# Single substitutions in a 73-residue minibinder against a SocA-like Panacea domain protein

The surface covered by the binder is mostly helical, with a few loop residues along its edge, and it mixes aromatic and aliphatic patches with many polar side chains. It belongs to an antitoxin SocA-like Panacea domain-containing protein from Rhodobacterales; the sequence modelled may be one domain of it. The binder lays two helices and a short N-terminal loop across this surface.

Target sequence: MTNATAPTTAAAVANAFLDIQAEDHGDFPRIDQMKLYKLVYYAHAWWLAQRDQNLFEEDVHAWPWGPVVPSLYGTFMAAGRGPISGLRATELVSSGMKVSVREPDAPDQDIMTYLRSVWDIHKSFSGVQLSNATHAAGEPWAIVREQYGDLSSKPLIPNPIIQRVFKQKIETQHAIAAG

Starting design: MRYELGSPAFRRLLYLAHRGEIERIALTLEGIASQYEQELAYLDEFGDDPEARRRTRREYRRALRRVRRARRR

On the target, the covered surface included W46, I121 and H122, the stretch from V128 to H135, the loop residues P64 and W65, the region around Y73 and R81, and the helix carrying I170, Q173 and H174. In the starting design, binder helix 1 (F10 to N-terminal neighbours of the turn) lay over W46, I121, F125, A133 and Q173, while helix 2 faced V128, N132, W65 and R81. The structures are models, and every effect on binding given below was computed from them, not measured at the bench. Each step made one substitution in the template, meaning the best design up to that point.

Step 1. The substitution was H18->W, in helix 1. In the template, H18 packed against target Y42, W46 and H122 and hydrogen-bonded to W46 and H122. The variant underperformed the template in silico, so the template was kept. The model did not settle on a dependable placement for W18, and its new contacts cannot be described. Tryptophan is much bulkier than histidine, and a poor fit in a site already filled by H18 is a plausible reason.

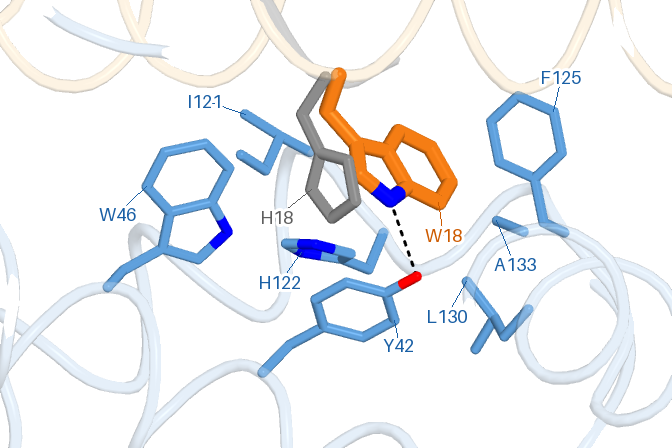
Close-up of H18->W, with target residues including Y42, W46 and H122. The close-ups each come from a single predicted structure, whose polar contacts are dashed; the discussion ignores those that don't recur across predictions.

Step 2. The substitution was E39->L, in helix 2. E39 lay against target V128, its only listed contact. Predicted affinity was lower with leucine, and the template stayed as it was. Here too the modelled pose was too uncertain to read contacts from. A greasy side chain might have been expected to suit a valine neighbour, so the contacts leave this result unexplained.

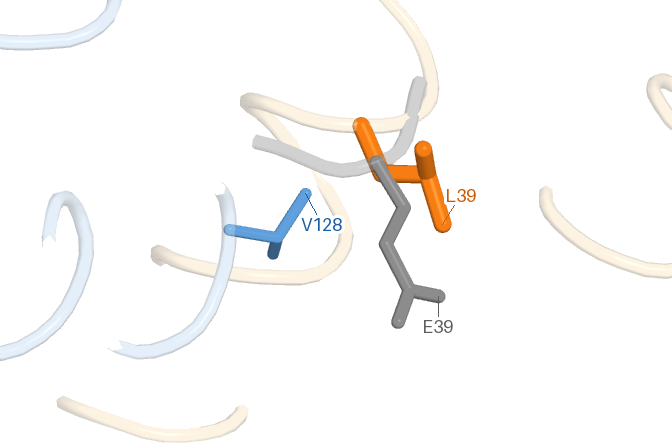
Close-up of E39->L, with the variant laid onto the earlier design's pose and target residue V128 shown.

Step 3. The substitution was Q38->S, in the same helix. Q38 hydrogen-bonded to target S131 and N132, including the backbone of N132, and packed against S131 and H135. In silico, the serine variant underperformed, and Q38 was retained. No trustworthy pose emerged for S38. Serine is polar but much shorter than glutamine, so it probably could not reach the same set of partners.

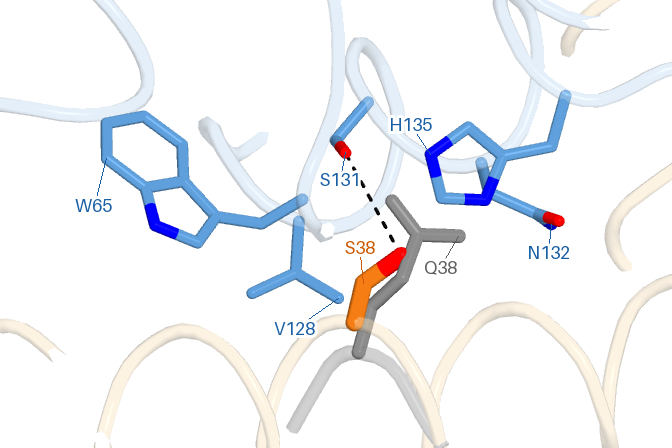
Close-up of Q38->S, with target residues including S131, N132 and H135.

Step 4. The substitution was A41->I, in helix 2. A41 was close to target W65 but made little of it, its side chain being so small. The isoleucine variant outperformed the template in silico and became the new template. I41 packed against both P64 and W65. Elsewhere, binder R19 now packed against I121 and binder L43 against R81. The added apolar bulk beside a proline and a tryptophan likely helped.

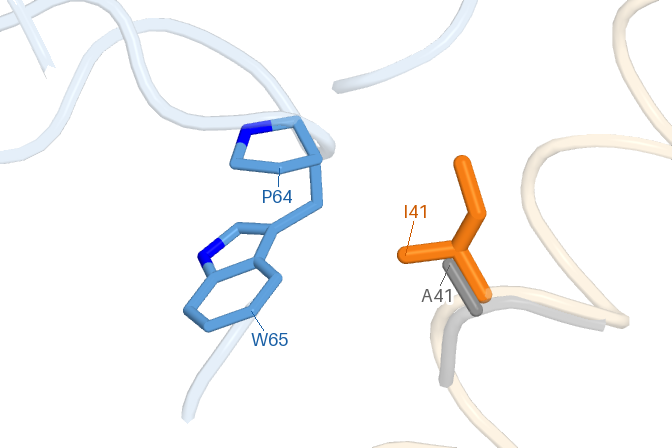
Close-up of A41->I, with target residues P64 and W65.

Step 5. The substitution was Y15->W, in helix 1. In the template, Y15 made only a marginal contact with target I121. Predicted affinity was essentially unchanged, and Y15 was kept. W15 did pack more fully against I121. One large aromatic had replaced another, and the extra contact seems to have been worth little at this spot.

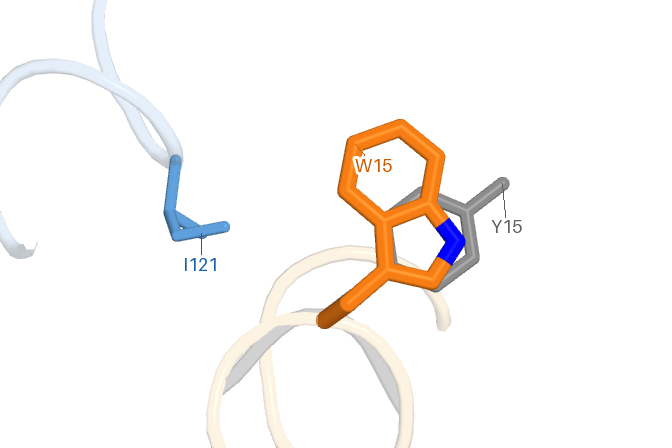
Close-up of Y15->W, with target residue I121.

Step 6. The substitution was Q35->L, in helix 2. Q35 packed against target V128, and its backbone hydrogen-bonded to N132. With leucine in place the design underperformed in silico, and the template was not changed. L35 still packed against V128 and added Q129, but the backbone hydrogen bond to N132 was no longer seen. Losing that polar contact may have outweighed the added apolar packing.

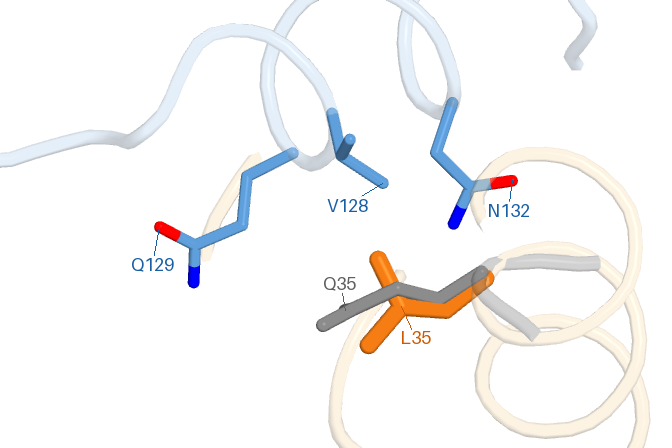
Close-up of Q35->L, with target residues V128, Q129 and N132.

Step 7. The substitution was L13->W, in helix 1. L13 packed against target I170 and Q173. Predicted affinity was higher for the tryptophan variant, which was carried forward as the template together with I41. W13 hydrogen-bonded to Q173 and packed against I176 and A177, further along the target helix. The whole pose also shifted: L5 came to pack against H174, and F10 against I170 and Q173, while R2 lost a hydrogen bond to the backbone of R51 but also moved away from that like charge, and Y3 lost its hydrogen bond to H174. Tryptophan's large aromatic surface suits apolar I176 and A177, but because the pose moved, the gain cannot be assigned to W13's own contacts alone.

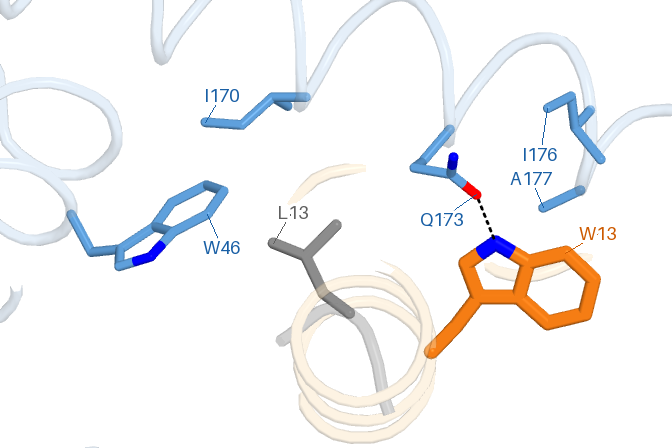
Close-up of L13->W, with target residues including I170, Q173, I176 and A177.

Step 8. The substitution was S34->T, in helix 2. S34 hydrogen-bonded to target N132. The variant and the template were predicted to bind about equally well, so S34 stayed. T34 packed against N132 and H135 without the hydrogen bond, and nearby Q38 gained one to the backbone of P64. The extra methyl group's packing may have offset the lost polar contact.

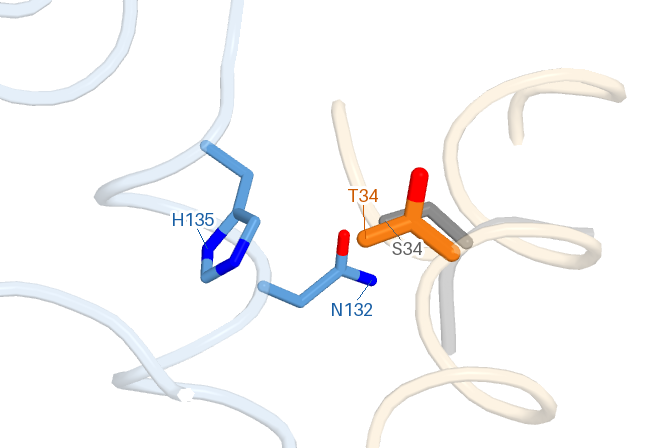
Close-up of S34->T, with target residues N132 and H135.

Step 9. The substitution was E45->Q, towards the end of helix 2. E45 packed against target W65 and hydrogen-bonded to Y73. There was no real change in predicted affinity, and the template kept its glutamate. Q45 made the same two contacts. The negative charge therefore appears to matter little here.

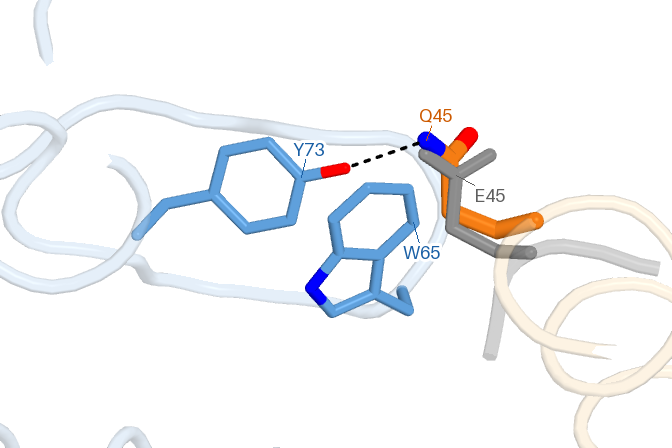
Close-up of E45->Q, with target residues W65 and Y73.

Step 10. The substitution was E45->Y, at the same position and against the same W65 and Y73 contacts. This variant also matched the template in silico without surpassing it, and E45 was kept. Y45 still packed against W65 but lost the hydrogen bond to Y73, while binder Q38 picked up packing against N132. Aromatic contact with W65 may have made up for the missing hydrogen bond.

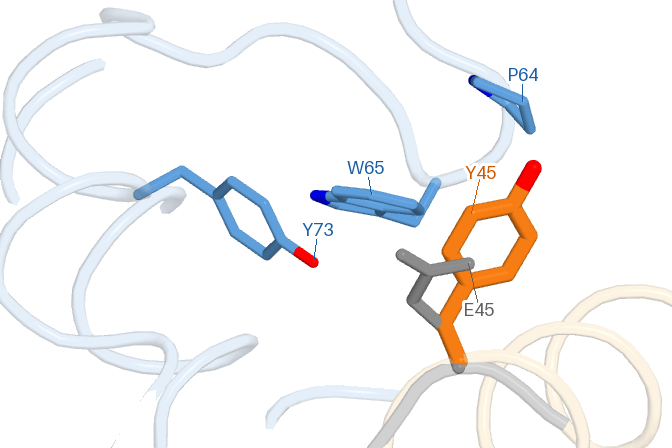
Close-up of E45->Y, with target residues P64, W65 and Y73.

Step 11. The substitution was L14->D, in helix 1. In the shifted pose of the template, L14 packed against target W46, I170 and Q173. Predicted affinity was lower, and L14 was retained. D14 only grazed I170 and Q173 and no longer met W46. Nearby, L5 lost its packing against H174 and F10 its packing against I170 and Q173, while H18 gained contact with I121. A small charged side chain is a poor partner for W46 and I170, which likely accounts for at least part of the loss.

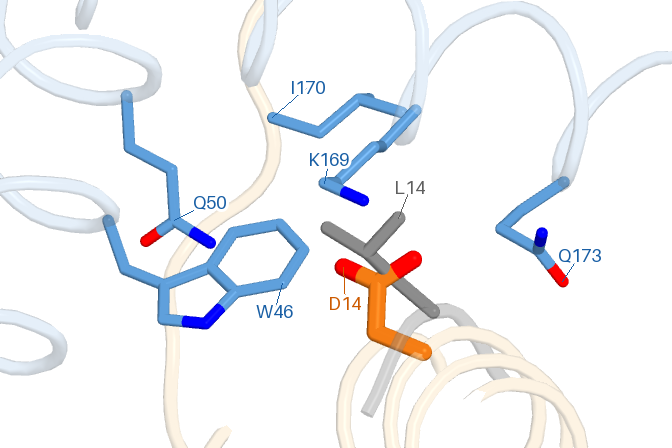
Close-up of L14->D, with target residues including W46, I170 and Q173.

Step 12. The substitution was F10->Q, near the start of helix 1. F10 packed against target I170, Q173 and H174. The glutamine variant underperformed the template in silico and was set aside. Q10 held no stable contact with the target, W13 lost its hydrogen bond to Q173, and R19 no longer packed against I121. Replacing an aromatic ring with a polar side chain probably removed the apolar contact that this position supplied.

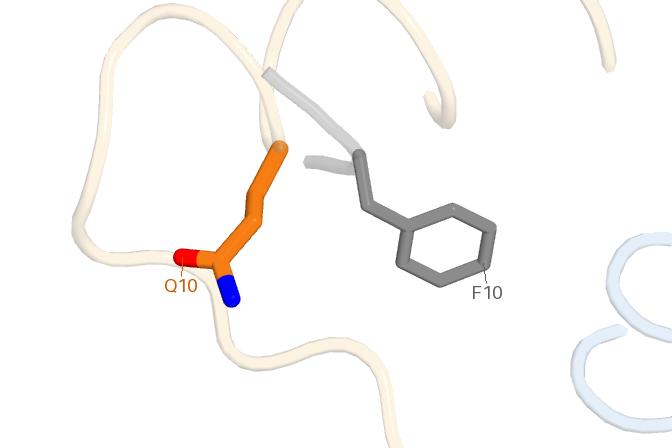
Close-up of F10->Q, with the old binder laid onto the new pose; no target residue is close enough to be drawn.

Step 13. The substitution was H18->N, returning to the position of Step 1. H18 now packed against target Y42, W46 and H122 and hydrogen-bonded to H122. Predicted affinity fell by a large margin, and H18 was kept. N18 retained the hydrogen bond to H122 and the packing against W46, but not the packing against Y42 and H122. The N-terminal contacts also changed: L5 moved from H174 to W47 and Y114, F10 lost I170 and Q173, and R2 sat near the like charge of R51. Asparagine is smaller than histidine and has no ring, so it likely filled the site less well.

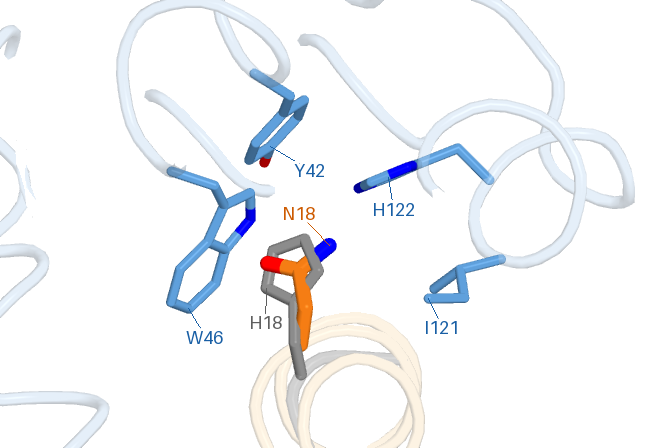
Close-up of H18->N, with target residues Y42, W46, I121 and H122.

Step 14. The substitution was A26->N, near the end of helix 1. A26 came near target N132 but scarcely made contact. In silico the asparagine variant outperformed the template and replaced it, joining I41 and W13. N26 hydrogen-bonded to N132 and to the backbone of Q129, and packed against Q129. Other contacts changed as well: Q35 now packed against N132 and F46 against G80, Y42 exchanged a hydrogen bond to the backbone of G82 for one to that of R81, and I41 lost P64. A polar side chain that can hydrogen-bond suits this polar patch, which is the likeliest source of the gain.

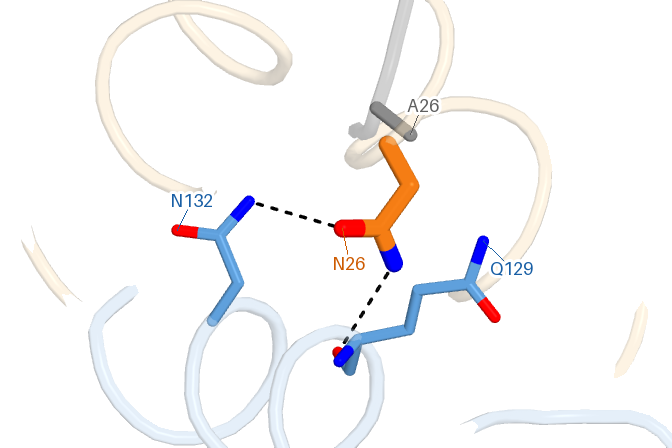
Close-up of A26->N, with target residues Q129 and N132.

Step 15. The substitution was L43->F, in helix 2. L43 packed against target R81. The two designs came out level in predicted affinity, and L43 stayed. F43 packed against R81 as well. E39 gained packing against V128, while F46 lost G80 and D49 lost its salt bridge with R81. The larger ring brought no new target partner of its own, which may be why it gave no advantage.

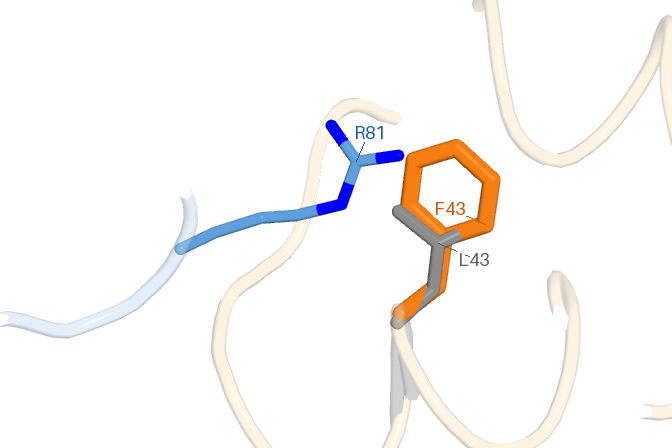
Close-up of L43->F, with target residue R81.

The best design overall was therefore the template from Step 14, which carries L13->W/A26->N/A41->I.

Final design: MRYELGSPAFRRWLYLAHRGEIERINLTLEGIASQYEQELIYLDEFGDDPEARRRTRREYRRALRRVRRARRR

Its predicted affinity was far higher than that of the starting design, and its modelled interface was a confident one.

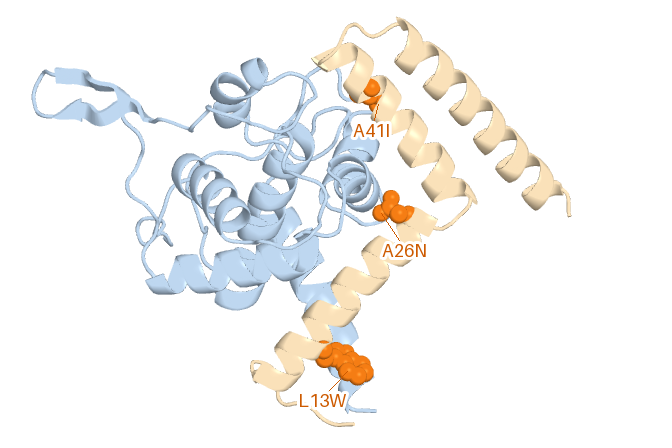
The whole final complex, with the target in pale blue, the binder in pale orange, and the side chains that differ from the start as orange spheres.

What the predictions favored was a binder that matches each patch of this target in kind. Along I170, Q173, I176 and A177, they favored large apolar or aromatic side chains from helix 1: F10, W13 and L14. Polar or charged replacements at positions 10 and 14 were predicted to weaken binding, although the benefit of W13 came with a shift of the whole pose. Beside W46 and H122, position 18 favored histidine, since both a bulkier and a smaller side chain did worse.

The polar patch around Q129, S131 and N132 favored side chains that can hydrogen-bond, with N26 and Q38 the clearest cases. Shortening Q38 or making Q35 apolar was predicted to cost affinity, and E39 was better left as glutamate, for reasons the contacts do not show. At W65, apolar bulk at position 41 was favored, even though its contact with P64 did not persist in the final design. Positions 15, 34, 43 and 45 tolerated the substitutions tried, so they offer less leverage, at least for those side chains. The main things to avoid are polar or charged groups against the I170 helix, and loss of polar reach near N132.